Shaping a nanobody against an Aha1-like domain

A glutamate on one of the target's helices sits next to a hydrophobic patch of phenylalanine and methionine, offering a charge and a nonpolar surface side by side. The target is an Activator of Hsp90 ATPase homologue 1/2-like C-terminal domain-containing protein from the Terrabacteria group.

Target sequence: MTINAPVQDVWTTMLNEATYREWTSVFGESSYEGDWNQGSEIRFLGHDGDGSVAGMIATVEENRPNELISLRYTGQVVNGEDDTTSEAAKAFMGSHEKYAFSEFQGATTVDVELDSEDEFVAMFDDAWPPALEKLKEIVETRN

Starting nanobody: DVQLQASGGGSVQAGGSLRLSCVASQNIDRFLFLGWYRQVPGSQRERVALITKTRVKYAGSVEGRFTISRDNAKNSIYLQMNNLKPEDSAVYYCRAFRWIDYWGQGTQVTVSS

All structures and binding effects here are computed estimates that only experiments could confirm. Numbering is sequential along each chain, not by an antibody scheme, and substitutions are always in the binder.

That glutamate, target Glu119, initially meets binder Tyr37, Arg47 and Arg95, while binder Phe97 covers the patch of target Met56, Phe120 and Met123. The nanobody's CDR2 loop faces target Asp126, and CDR3 extends across the neighbouring strands.

Step 1. Phe33→Leu, Leu50→Ile, Thr54→Gly and Phe97→Trp come together. Phe33 lies against target Glu119 and Phe120, Leu50 touches Glu119, Thr54 hydrogen-bonds to Asp126, and Phe97 covers the patch. The prediction is that the binder probably holds about as tightly, so the starting sequence remains the working design. Trp97 keeps the patch contacts and Leu33 reaches only Glu119, while Ile50 and Gly54 disengage. The larger ring may offset those losses, or they may matter little.

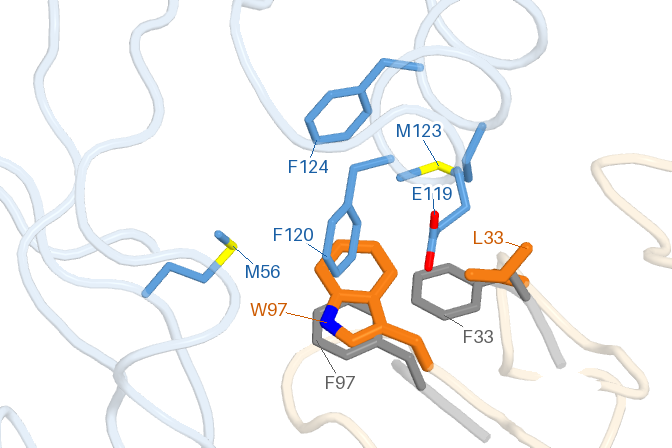
Phe97→Trp and Phe33→Leu, with old side chains gray and new ones orange, beside target Met56, Glu119, Phe120 and Met123 in blue. Here and below, any dashes link polar atoms that lie close in one sampled model; the description keeps to bonds found in a majority of the models.

Step 2. Leu32→Asp changes a contact with target Met123, and Arg55→Lys a salt bridge to Asp126. When they enter the working design, predicted binding improves, and both are carried forward. Asp32 still touches Met123 and Lys55 keeps the bridge, so the contacts do not explain the gain.

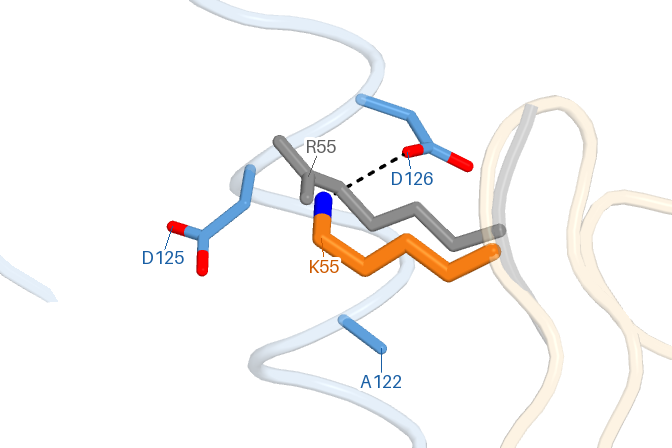
Arg55→Lys beside target Ala122, Asp125 and Asp126.

Step 3. Lys53→Arg, Arg95→Tyr and Ile100→Arg affect, respectively, a backbone hydrogen bond to target Asp126, a salt bridge to Glu119 and packing against Val78. According to the structural model, they greatly decrease binding, and they are dropped. No reliable pose emerges. Removing a positive partner for Glu119 is a plausible cause, though not an isolated one.

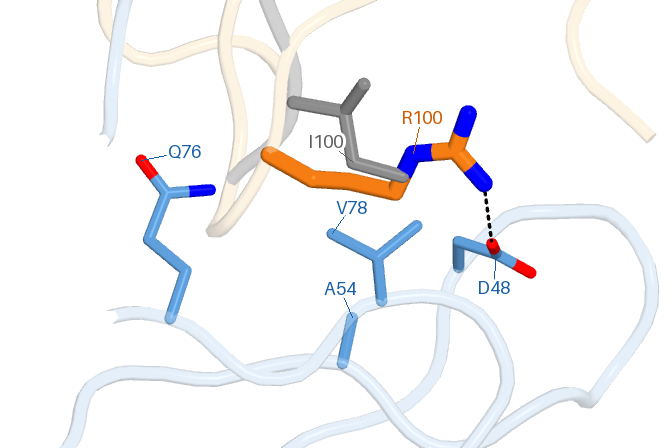
Ile100→Arg near target Asp48, Gln76 and Val78.

Step 4. Phe33→Leu returns with Tyr102→Thr. Phe33 now touches target Glu119, Phe120 and Met123, and Tyr102 hydrogen-bonds to target Asp48. With the pair introduced, modelled binding is weakened, and neither is kept. Leu33 retains only Glu119, and Thr102 loses hold of the target. Both side chains may be too short, although Leu33 is tolerated in the combination of step 1.

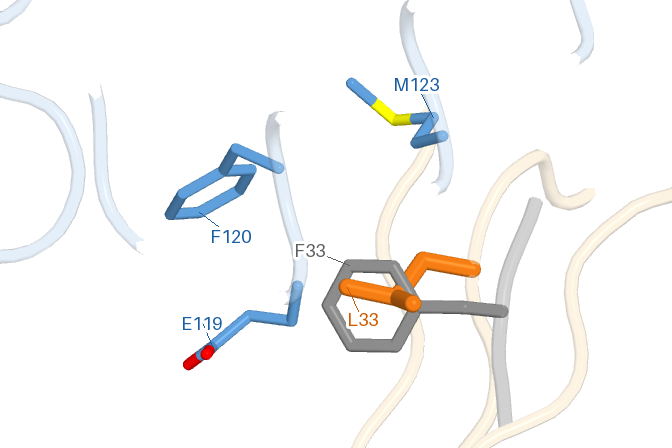
Phe33→Leu beside target Glu119, Phe120 and Met123.

Step 5. Asp32→Glu lengthens a side chain resting on target Met123, and Asp101→Gln neutralizes one that grazes Ala88. If both are introduced, binding is expected to weaken sharply, so the working design stands. The binder cannot be placed with confidence, leaving no contacts to explain why such modest changes cost so much.

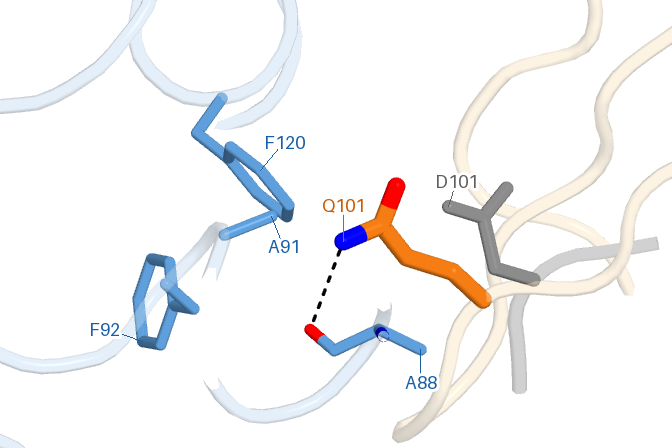
Asp101→Gln near target Ala88, Ala91 and Phe120.

Step 6. Leu50→Val, Lys55→Glu and Ile100→Leu alter partners of target Glu119, Asp126 and Val78, respectively. Evaluated in the model, the set hurts binding and is discarded. Its pose is uncertain, but Glu55 puts a negative charge where lysine paired with Asp126, so repulsion may contribute.

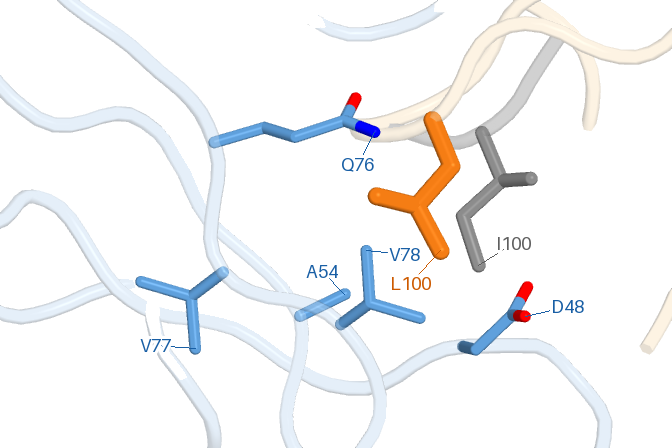
Ile100→Leu near target Ala54, Gln76 and Val78.

Step 7. Phe33→Tyr alone adds a hydroxyl to the ring lying against target Glu119, Phe120 and Met123. The prediction leaves the binder holding far less tightly, and Phe33 stays. There is no dependable pose to inspect. The hydroxyl may crowd the site or become buried without a hydrogen-bonding partner.

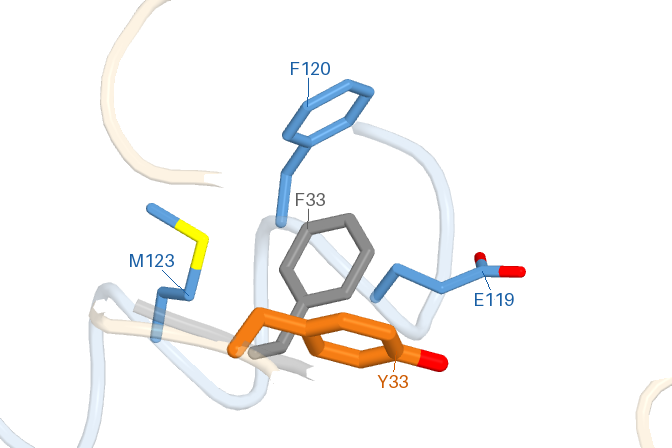
Phe33→Tyr beside target Glu119, Phe120 and Met123.

Step 8. The substitutions are Thr52→Leu, Thr54→Leu, Trp99→Arg and Asp101→Ile. Both threonines hydrogen-bond to target Asp126, Trp99 lies across the strands around target Gly46 and Ala54, and Asp101 brushes Ala88. When all four go in, computed binding holds roughly steady, and none is adopted. The threonine bonds disappear, but Leu52 meets Met123 and Arg99 bonds to the backbone of target Glu29 and His47. Ile101 contacts target Ala88 and Phe120, its backbone bonding to Gln76. Gains and losses may cancel.

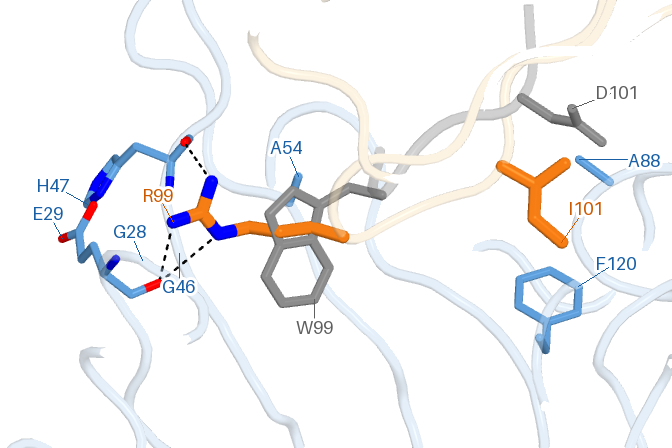
Trp99→Arg and Asp101→Ile with target Glu29, His47, Ala88 and Phe120.

Step 9. Ile100→Ala trims the side chain touching target Val78. According to the model, this increases binding, and Ala100 joins the working design. It settles against target Gln76, and the backbone of binder Asp1 gains hydrogen bonds to target Asp48 and Ser52, although binder Lys55 loses its salt bridge. Less bulk probably lets CDR3 sit more comfortably against the strand.

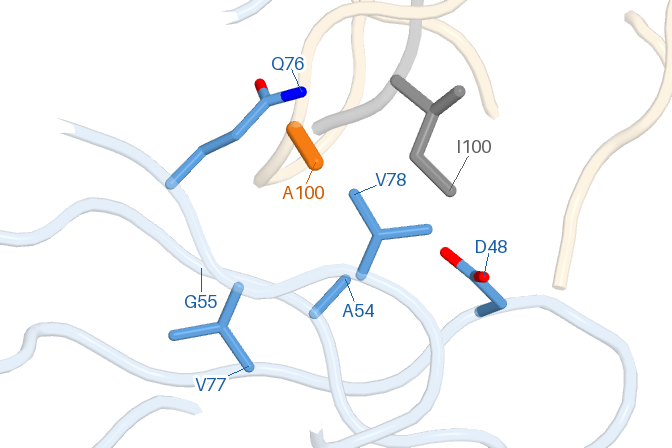
Ile100→Ala near target Asp48, Gln76 and Val78.

Step 10. Asp101→Lys reverses the charge of a residue that now touches target Ala88 and bonds through its backbone to Gln76. With lysine introduced, predicted binding is greatly weakened, and Asp101 stays. The model finds no convincing placement. A long cation may suit this largely nonpolar spot poorly, whatever the acidity of the wider site.

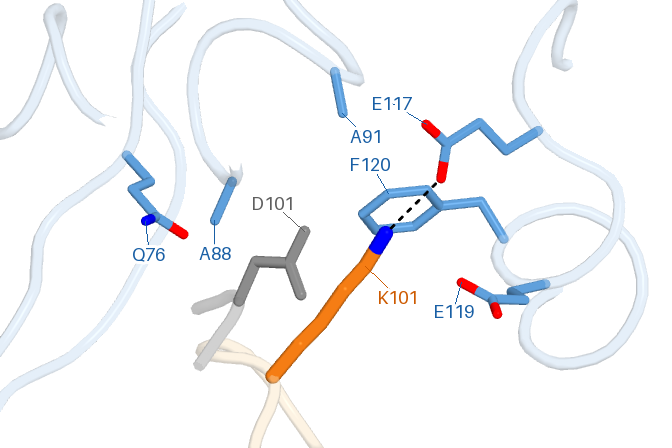
Asp101→Lys near target Gln76, Ala88, Glu117 and Phe120.

Step 11. Phe33→Leu accompanies Arg95→Lys, Arg98→Met and Trp99→Tyr. Phe33 sits on the helix, Arg95 bridges to target Glu117 and Glu119, Arg98 bonds to the backbone of target Phe27, and Trp99 covers the strands. If these are made together, binding is expected to fall steeply, so all are set aside. No pose is trustworthy. Losing both arginines' polar contacts may matter, but the four effects cannot be separated.

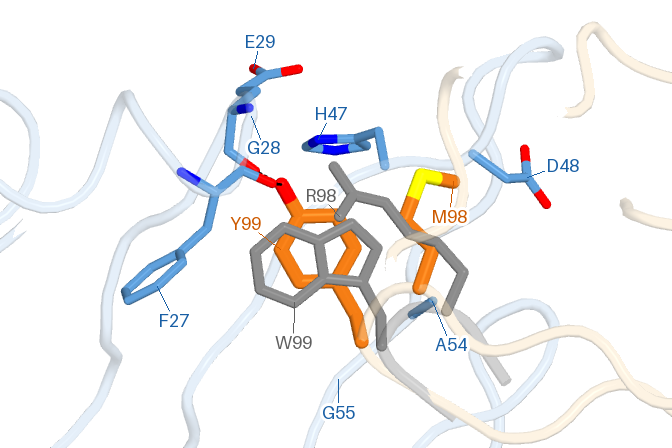
Trp99→Tyr and Arg98→Met near target Phe27, Glu29, His47 and Ala54.

Step 12. Next come Arg30→Asp, Thr52→Arg and Val56→Ile. Arg30 touches target Gly49, Thr52 now only skims Asp126, and Val56 has no lasting contact. Evaluated computationally, the trio helps binding and is carried forward. Arg52 lies along target Ala122 and Met123 and forms a salt bridge with Asp126, while Asp30 and Ile56 make no steady contact. The arginine is an appealing explanation, but it is not tested alone.

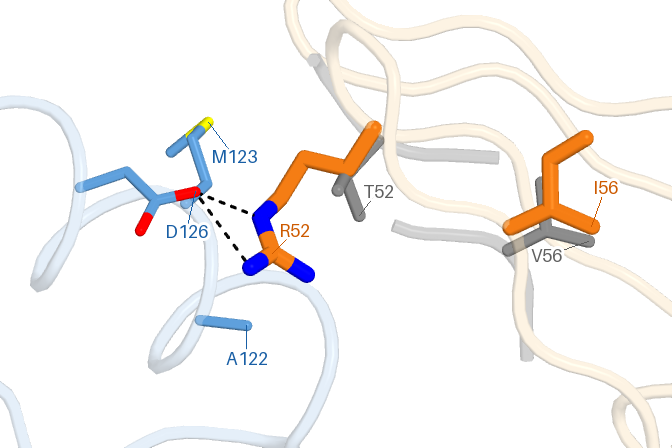
Thr52→Arg and Val56→Ile with target Ala122, Met123 and Asp126.

Step 13. Ile28→Val and Lys57→Glu, at positions without steady target contact, accompany Trp99→His and Asp101→Val. Trp99 spans target Phe27 to Ser30 as well as Gly46, His47 and Ala54, and Asp101 bonds through its backbone to Gln76. The binder is predicted to hold more tightly, and all four are kept. His99 covers less surface but preserves a hydrogen bond to the target His47 backbone. Val101 keeps the Gln76 bond and adds packing against Ala88 and Phe120, which may compensate.

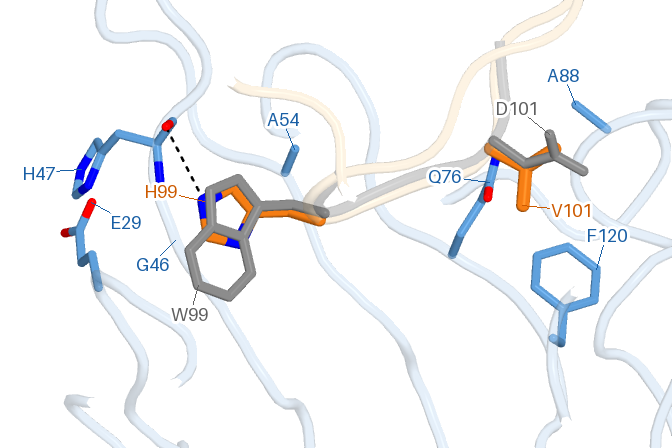
Trp99→His and Asp101→Val with target His47, Gln76, Ala88 and Phe120.

Step 14. Leu50→Ala shortens a marginal contact with target Glu119, and Arg52→Ser replaces the partner of Ala122 and Asp126. When both are introduced, modelled binding declines, and neither is retained. Ala50 has no steady contact and Ser52 scarcely reaches Asp126. Binder Thr54 gains a hydrogen bond to that aspartate, apparently too little to replace the salt bridge and packing.

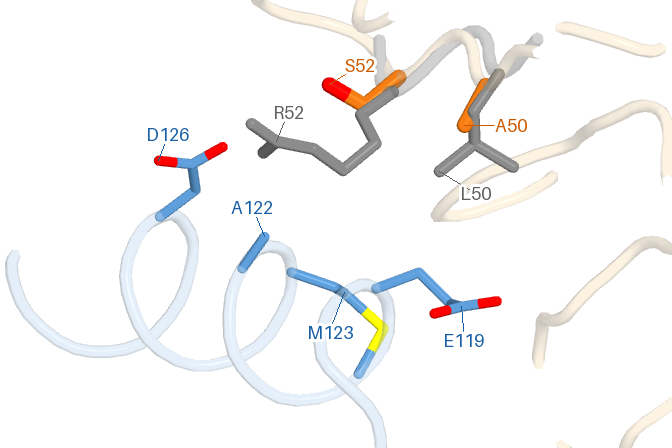
Arg52→Ser and Leu50→Ala with target Glu119, Ala122 and Asp126.

Step 15. His99→Trp and Val101→Asp restore earlier residues, where His99 touches target Gly46, His47 and Ala54, and Val101 touches Ala88 and Phe120. According to the model, binding is essentially unaffected, and the working design keeps His99 and Val101. Trp99 regains its broad footprint while Asp101 loses Phe120, possibly an even trade. This pair therefore cannot simply be credited with the gain in step 13, which the contacts leave unexplained.

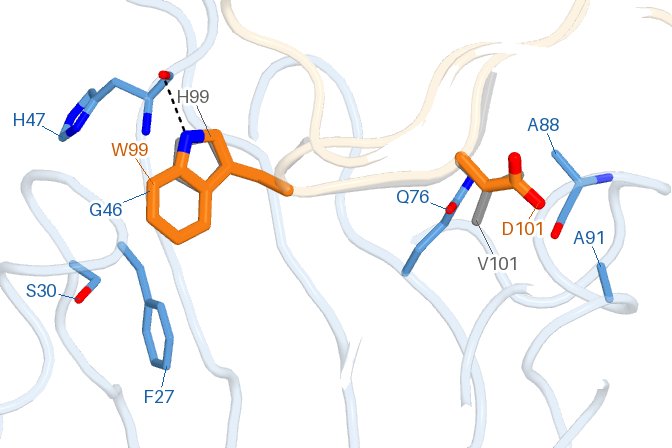
His99→Trp and Val101→Asp with target Phe27, His47, Gln76 and Ala88.

Step 16. Leu50→Glu, Arg52→Trp and Phe97→Glu replace a slight contact with target Glu119, a salt bridge to Asp126 and the ring covering the hydrophobic patch. With these introduced, predicted binding is severely weakened, and they are rejected. No pose is reliable, but carboxylates facing Glu119 and a nonpolar surface are both likely to be costly, as is the lost bridge.

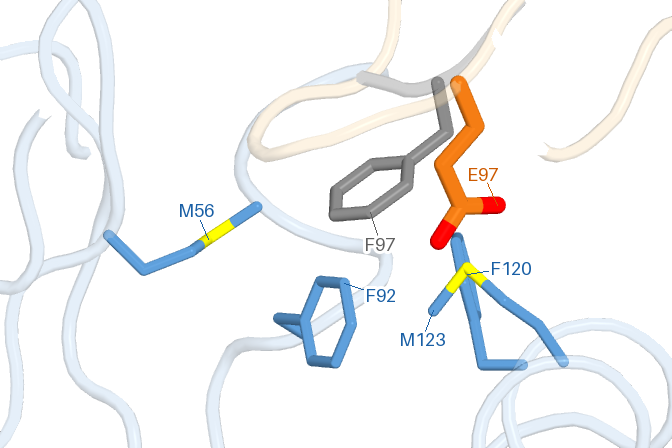
Phe97→Glu laid onto the earlier design's pose, with target Met56, Phe92, Phe120 and Met123.

The best design overall is the one from step 13, predicted to bind far better than the start, with a confidently modelled interface. It carries Ile28→Val, Arg30→Asp, Leu32→Asp, Thr52→Arg, Arg55→Lys, Val56→Ile, Lys57→Glu, Trp99→His, Ile100→Ala and Asp101→Val.

Final sequence: DVQLQASGGGSVQAGGSLRLSCVASQNVDDFDFLGWYRQVPGSQRERVALIRKTKIEYAGSVEGRFTISRDNAKNSIYLQMNNLKPEDSAVYYCRAFRHAVYWGQGTQVTVSS

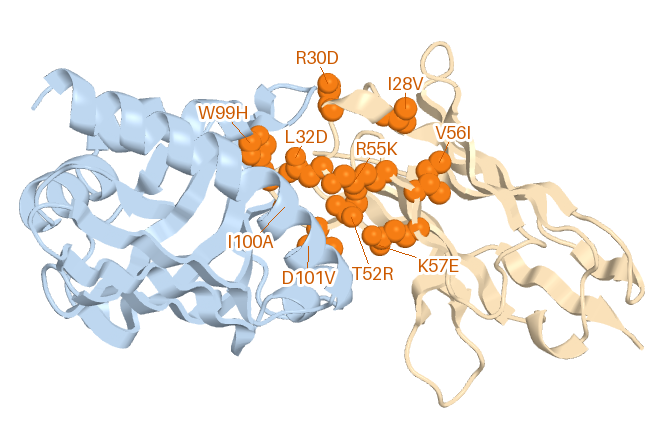
The final complex, with the target pale blue, the binder pale orange and side chains that differ from the start as orange spheres.

Against this target, the predictions favor an aromatic centre flanked by well-placed positive charges. Binder Phe33 and Phe97 cover the patch around target Phe120 and Met123. Binder Arg95 pairs with target Glu117 and Glu119, supported by binder Tyr37, while binder Arg52 and Lys55 meet target Asp126. In CDR3 they favor a small residue at 100. Binder position 99 accepts histidine, tryptophan or arginine in the combinations tried, each able to bond to the target His47 backbone, and 101 accepts valine, isoleucine or aspartate.

The clearest things to avoid are tyrosine at binder position 33 and lysine at 101, each predicted to be very costly alone. Less certainly, since the evidence comes from combined substitutions, the predictions disfavor acids at 50, 55 and 97, and giving up the arginines at 52 and 95.